# Side-chain preferences of a nanobody modelled against an Acetobacter acetyltransferase

The target is [ribosomal protein bS18]-alanine N-acetyltransferase from Acetobacter, or possibly one domain of it: MTVHVQEASVVYAPLLANIHTQCFGAGAQWDEAAIMALLSSPGVQAGLVMVKDQPAGFIMLRSVVDEAEVLTICILPEYRKRGLAQRLLAWCIQVGQHNGMQNLFLEVSVNNQSARALYEKQGFEKLGLRKKYYEDGSDALVLGRSCQAVSP

The starting binder is a nanobody (VHH) of 121 residues: QVQLVESGGGMVQPGGSLRLSCAASGFTFSTWRMSWVRRAPGKGPEWVSYISNRGGYTDYADSVKGRFTISRDNAKNTLYLQMNSLKPEDTALYYCARGYFSNRSSKGDIWGQGTQVTVSS

The site centres on target strands bearing acidic Glu67, Glu69 and Glu107, basic Arg62 and Arg130, and hydrophobic Val64, Phe105 and Val142. Target loops add Val65, Asp66, Tyr133 and Glu135, and a helix supplies Ala34, Ala37 and Leu38. All three of the nanobody's binding loops, CDR1 to CDR3, meet this surface.

Numbering is sequential along each chain and follows no antibody scheme, and mutated residues always belong to the binder. All structures and binding effects described here are computed, not measured.

## 1. Positions 57 and 99

The first variant has phenylalanine in place of Tyr57, which rests against target Arg130 and Tyr133, and tyrosine in place of Gly99, which grazes target Val64 and Glu69. In the starting design, the pair is predicted to be highly unfavorable to binding. No reliable complex emerges, perhaps because of the lost hydroxyl or crowding at position 99.

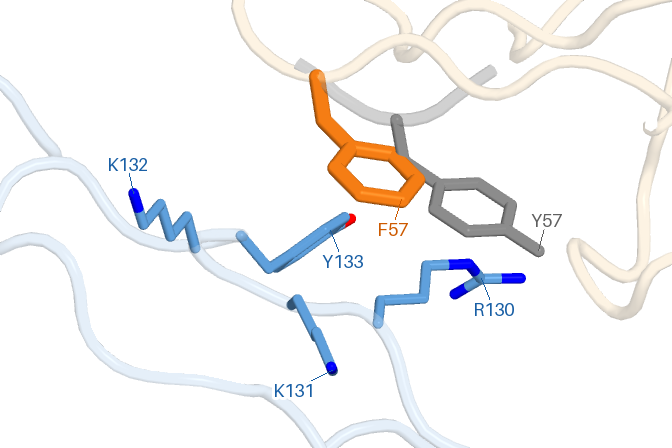
Phenylalanine in place of Tyr57 near target Arg130 and Tyr133, with the old side chain gray, the new one orange and target residues blue. These views use one predicted model apiece and draw its polar contacts as dashes; only those that persist from model to model count as bonds in the text.

## 2. Positions 50 and 54

Binding is evaluated for tryptophan in place of Tyr50, which contacts target Arg130, and asparagine in place of Arg54, which forms a salt bridge with target Glu135. Together they severely hurt predicted binding. The binder's placement becomes uncertain, and either added bulk or lost charge could be responsible.

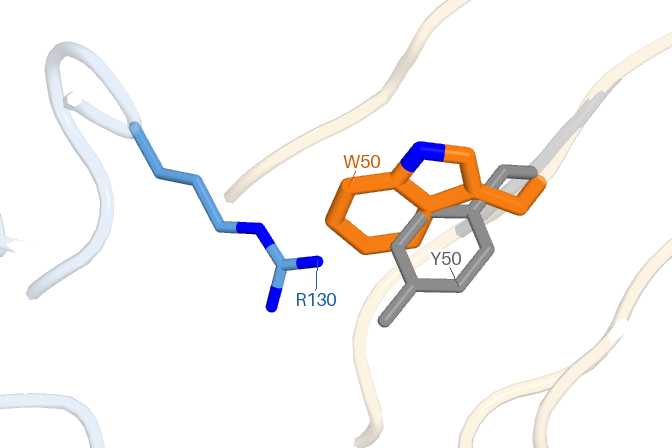
Tryptophan in place of Tyr50, overlaid on the earlier pose beside target Arg130.

## 3. Position 109

Isoleucine in place of Asp109 alters a CDR3 residue lying against target Val64. Predicted binding is far worse than that of the starting design, with no dependable pose. The contact does not explain this, since isoleucine would ordinarily suit a valine neighbour; the aspartate may help shape CDR3.

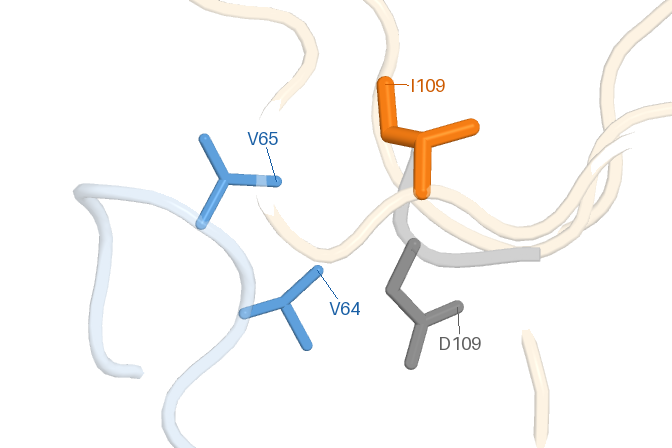
Isoleucine in place of Asp109, overlaid on the earlier pose beside target Val64 and Val65.

## 4. Position 57

Tryptophan in place of Tyr57 enlarges the CDR2 ring that meets target Arg130 and Tyr133. Predicted binding rises, and this becomes the best design so far. Both contacts persist, and binder Thr28 now reaches target Ala37. The broader ring probably offers more surface to the arginine and the aromatic neighbour.

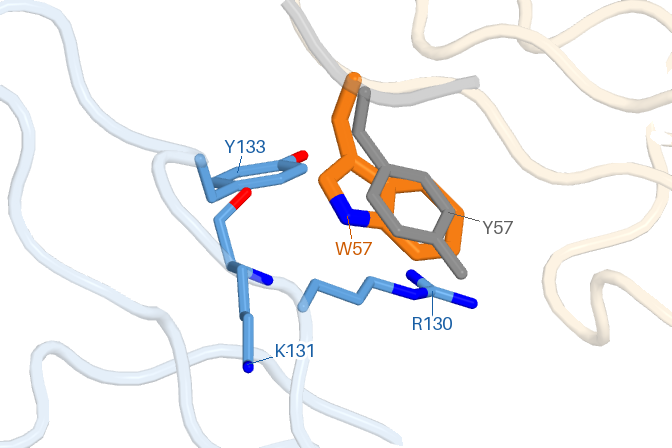
Tryptophan in place of Tyr57, with target Arg130, Lys131 and Tyr133.

## 5. Positions 33 and 103

This variant puts tyrosine in place of Arg33, which pairs with target Glu69 and Glu107, and aspartate in place of Asn103, which hydrogen-bonds to target Arg130. Applied to the best design so far, the pair strongly disfavors modelled binding and leaves the pose unresolved. Losing the salt bridges is a plausible cause, although neither mutation is isolated.

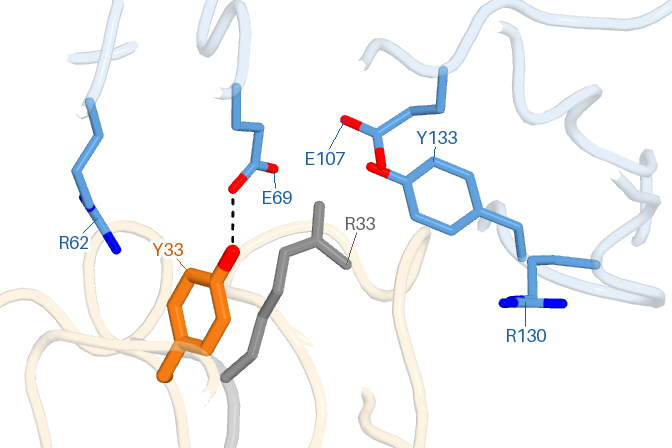
Tyrosine in place of Arg33, with target Arg62, Glu69, Glu107 and Arg130.

## 6. Positions 31 and 56

Leucine in place of Thr31 accompanies serine in place of Gly56. The threonine touches target Leu38 and makes a backbone hydrogen bond to target Arg62, while the glycine brushes target Lys132. The pair seems favorable to predicted binding, and both mutations are carried forward.

Leu31 keeps the threonine's contacts, and Ser56 hydrogen-bonds to the backbone of target Tyr133. That bond or the more hydrophobic leucine may outweigh the packing that binder Thr28, Trp32 and Phe101 lose with target Ala37, Val64 and Arg130, respectively.

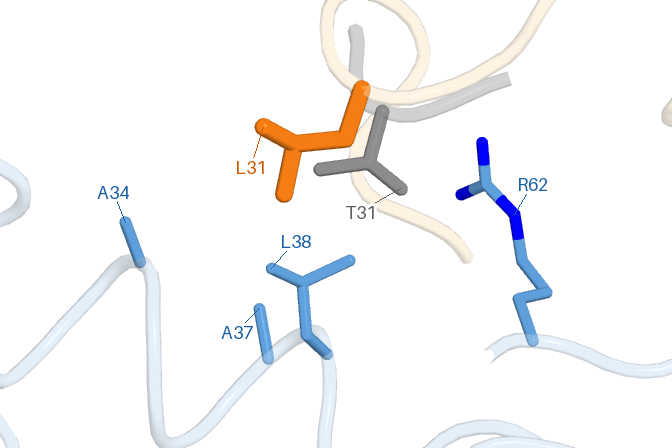
Leucine in place of Thr31, with target Ala34, Ala37, Leu38 and Arg62.

## 7. Positions 52 and 100

Next come threonine in place of Ser52, which adjoins target Tyr133, and arginine in place of Tyr100, which lies against target Val65 and Glu67 and hydrogen-bonds to Asp66 and Glu67. The combination greatly hurts computed binding, and no convincing pose remains. Despite the nearby acids, arginine may be a poor substitute for the ring, or threonine may crowd its neighbour.

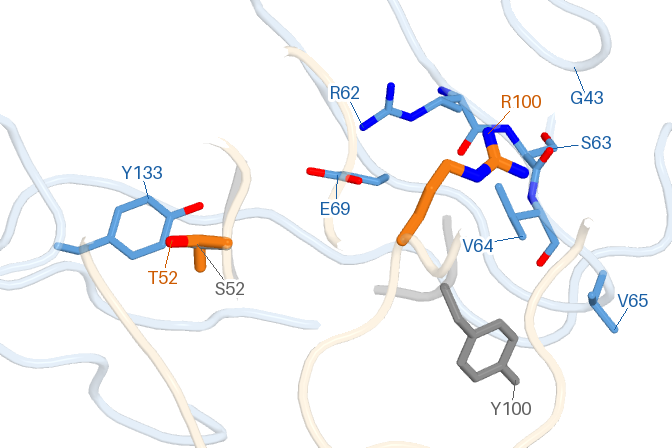
Arginine in place of Tyr100 and threonine in place of Ser52, overlaid on the earlier pose near target Val64, Val65 and Tyr133.

## 8. Position 101

Tryptophan in place of Phe101 changes a residue nestled among target Glu69, Phe105, Leu106, Glu107 and Val142, with backbone hydrogen bonds to target Glu67 and Arg130. Predicted binding is much worse than that of the best design so far. The binder cannot be placed reliably, which suggests that this pocket has little room for a larger ring.

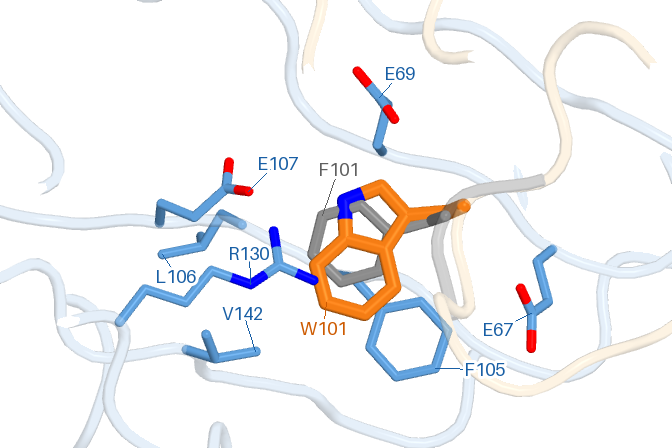
Tryptophan in place of Phe101, with target Glu69, Phe105, Leu106, Glu107 and Val142.

## 9. Positions 54 and 106

Lysine in place of Arg54, the salt-bridge partner of target Glu135, is combined with proline in place of Ser106, which has no persistent target contact. Modelled binding rises, and both mutations are retained. Lys54 preserves the bridge, Pro106 makes no lasting contact, and binder Phe101 regains its packing against target Arg130. Proline may stiffen CDR3, or lysine may suit the bridge better.

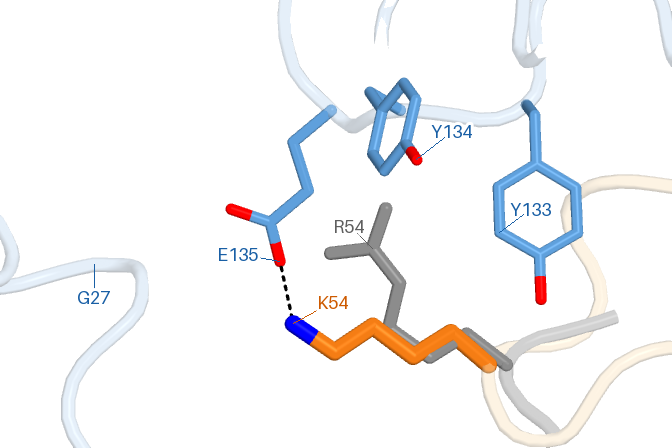
Lysine in place of Arg54, with target Gly27, Tyr133 and Glu135.

## 10. Position 98

Asparagine in place of Arg98 alters a residue that only skims target Val64. Applied to the best design so far, it strongly disfavors predicted binding and yields no trustworthy pose. So faint a contact cannot explain the loss; the arginine may instead support the base of CDR3.

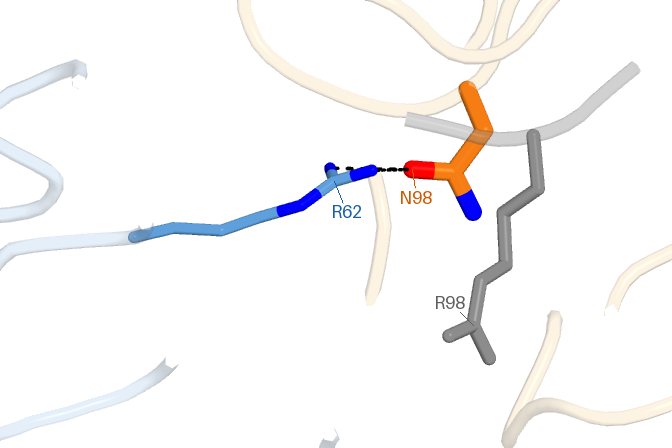
Asparagine in place of Arg98, with target Arg62.

## 11. Position 100

Asparagine in place of Tyr100 shortens the residue that engages target Val65, Asp66 and Glu67. The mutation appears highly unfavorable to computed binding. Asn100 still touches Val65 and Glu67, but the hydrogen bonds disappear, and binder Leu31, Tyr50 and Ser52 lose packing contacts. Tyrosine probably supplies the reach needed to bond with the acids.

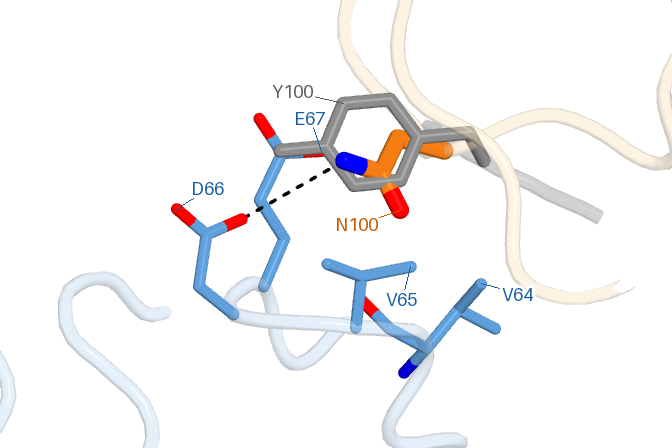
Asparagine in place of Tyr100, with target Val64, Val65, Asp66 and Glu67.

## 12. Positions 31 and 57

Binding is evaluated for tryptophan in place of Leu31, which contacts target Ala34, Leu38 and Arg62, and glutamate in place of Trp57, which leans on target Arg130 and Tyr133. The pair badly hurts predicted binding. The binder adopts a different pose, with Trp31 against target Lys126 and Glu57 near target Ser146 and Ala149. Bulk beside the helix or loss of the CDR2 ring could drive the move.

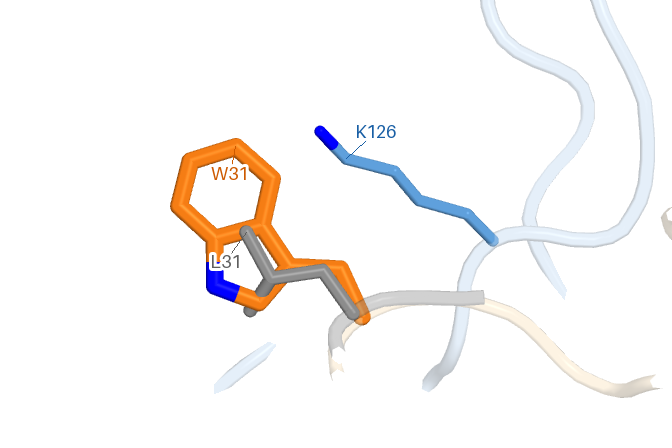
Tryptophan in place of Leu31 beside target Lys126, with the old binder overlaid on the new pose.

## 13. Positions 101 and 108

Tyrosine in place of Phe101 adds a hydroxyl to the ring beside target Phe105 and Val142, while leucine in place of Gly108 enlarges a residue grazing target Val64 and Val65. Expected binding is far below that of the best design so far, and the pose is undetermined. The pocket may exclude the hydroxyl, or the loop may need glycine's flexibility.

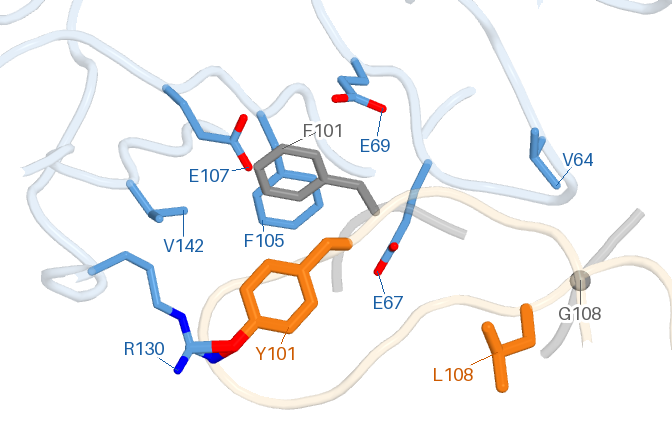
Tyrosine in place of Phe101 and leucine in place of Gly108, with target Val64, Phe105 and Val142.

## 14. Positions 31 and 53

This variant has isoleucine in place of Leu31, which lies against target Ala34 and Leu38, and aspartate in place of Asn53, which brushes target Tyr133. Predicted binding stays roughly level, and neither mutation is kept. Ile31 trades Ala34 for target Ala37 while retaining Leu38 and the backbone bond to target Arg62, and Asp53 has no stable contact. Packing gained and lost elsewhere may cancel out.

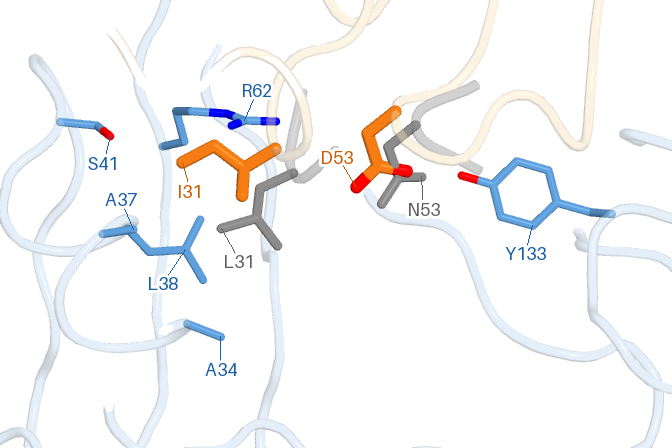
Isoleucine in place of Leu31 and aspartate in place of Asn53, with target Ala34, Ala37, Leu38 and Tyr133.

## 15. Positions 33 and 102

Tyrosine in place of Arg33, the partner of target Glu69 and Glu107, now accompanies glycine in place of Ser102, which hydrogen-bonds to target Glu67 through both backbone and side chain. The pair strongly disfavors modelled binding, giving no credible complex. Both variants bearing Tyr33 thus fare poorly, which implicates the lost salt bridges without isolating them.

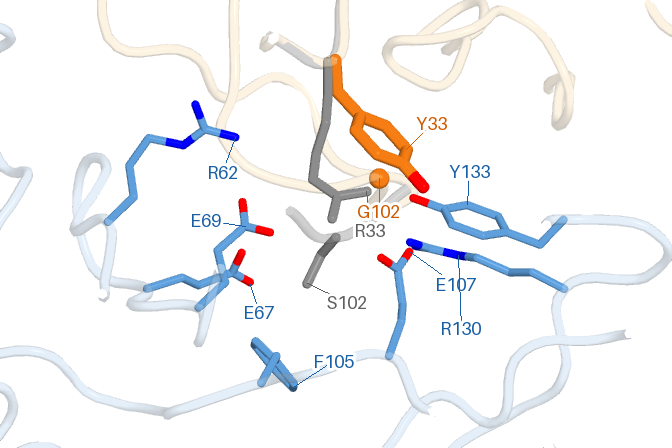
Tyrosine in place of Arg33 and glycine in place of Ser102, overlaid on the earlier pose near target Glu67, Glu69 and Glu107.

## 16. Position 102

Alanine in place of Ser102 removes the hydroxyl that bonds to target Glu67. In the best design so far, it seems unfavorable to predicted binding. The backbone hydrogen bond survives, so the missing side-chain bond is the likely cost.

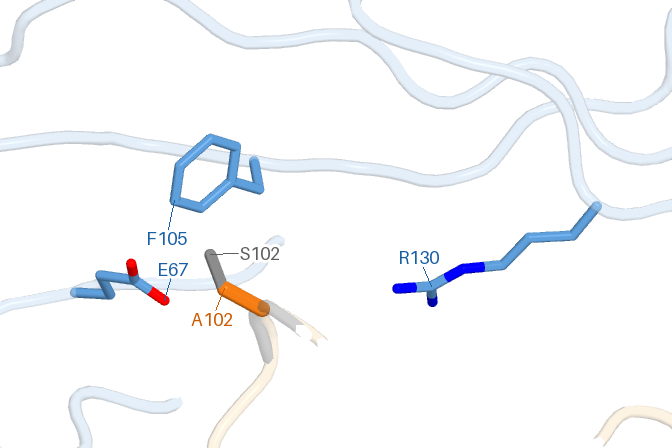
Alanine in place of Ser102, with target Glu67, Phe105 and Arg130.

## 17. Positions 32 and 101

Glutamate in place of Trp32, which rests on target Ser41 and Arg62, is evaluated with isoleucine in place of Phe101, which fills the pocket by target Phe105 and Val142. Together they severely hurt predicted binding. Glu32 forms a salt bridge with Arg62, but the pose shifts, Ile101 has no lasting contact, and binder Leu31 and Tyr100 lose hydrogen bonds. The new charge pair apparently cannot replace the aromatic packing.

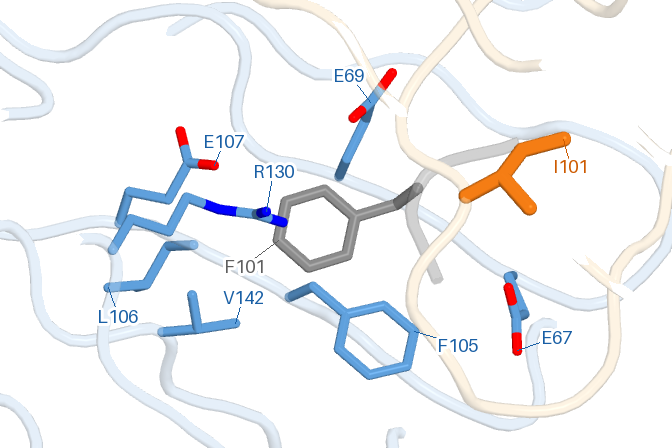
Isoleucine in place of Phe101, with target Glu69, Phe105, Glu107 and Val142.

## The best design and the target's preferences

Variant 9 is the best overall, with predicted binding far better than that of the start: QVQLVESGGGMVQPGGSLRLSCAASGFTFSLWRMSWVRRAPGKGPEWVSYISNKGSWTDYADSVKGRFTISRDNAKNTLYLQMNSLKPEDTALYYCARGYFSNRSPKGDIWGQGTQVTVSS

It carries Leu31, Lys54, Ser56, Trp57 and Pro106, and its interface is modelled with confidence. Of these mutations, only Trp57 is assessed alone.

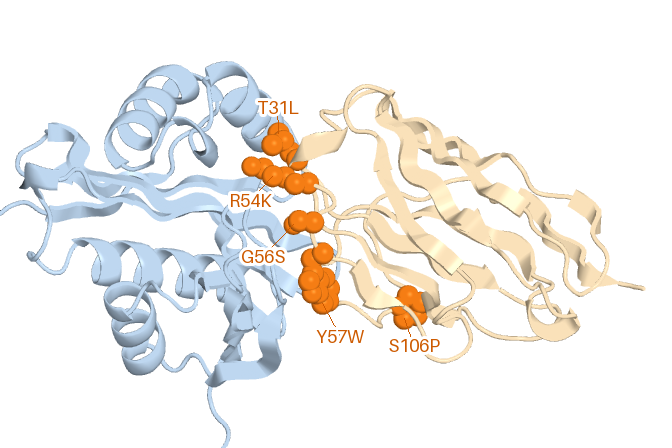
The final complex, with the target pale blue, the binder pale orange and side chains that differ from the start as orange spheres.

The predictions favor a binder whose CDR3 presents Tyr100, Phe101 and Ser102. Tyrosine and serine offer hydrogen bonds to the acidic patch around target Glu67, while phenylalanine fits the pocket by target Phe105 and Val142. In CDR1, the favored pattern is a medium-sized aliphatic residue at 31 against the target helix, an aromatic at 32, and arginine at 33 facing target Glu69 and Glu107. In CDR2, it is a positive charge at 54 for target Glu135, a small hydrogen-bonding residue at 56, and tryptophan at 57 against target Arg130 and Tyr133. Apart from Trp57, these CDR1 and CDR2 preferences rest on paired mutations and are less certain.

The predictions argue against enlarging binder Phe101, shortening Tyr100 or removing the hydroxyl of Ser102. They also favor keeping binder Arg98 and Asp109, where the replacements tried are very costly despite limited contact with the target.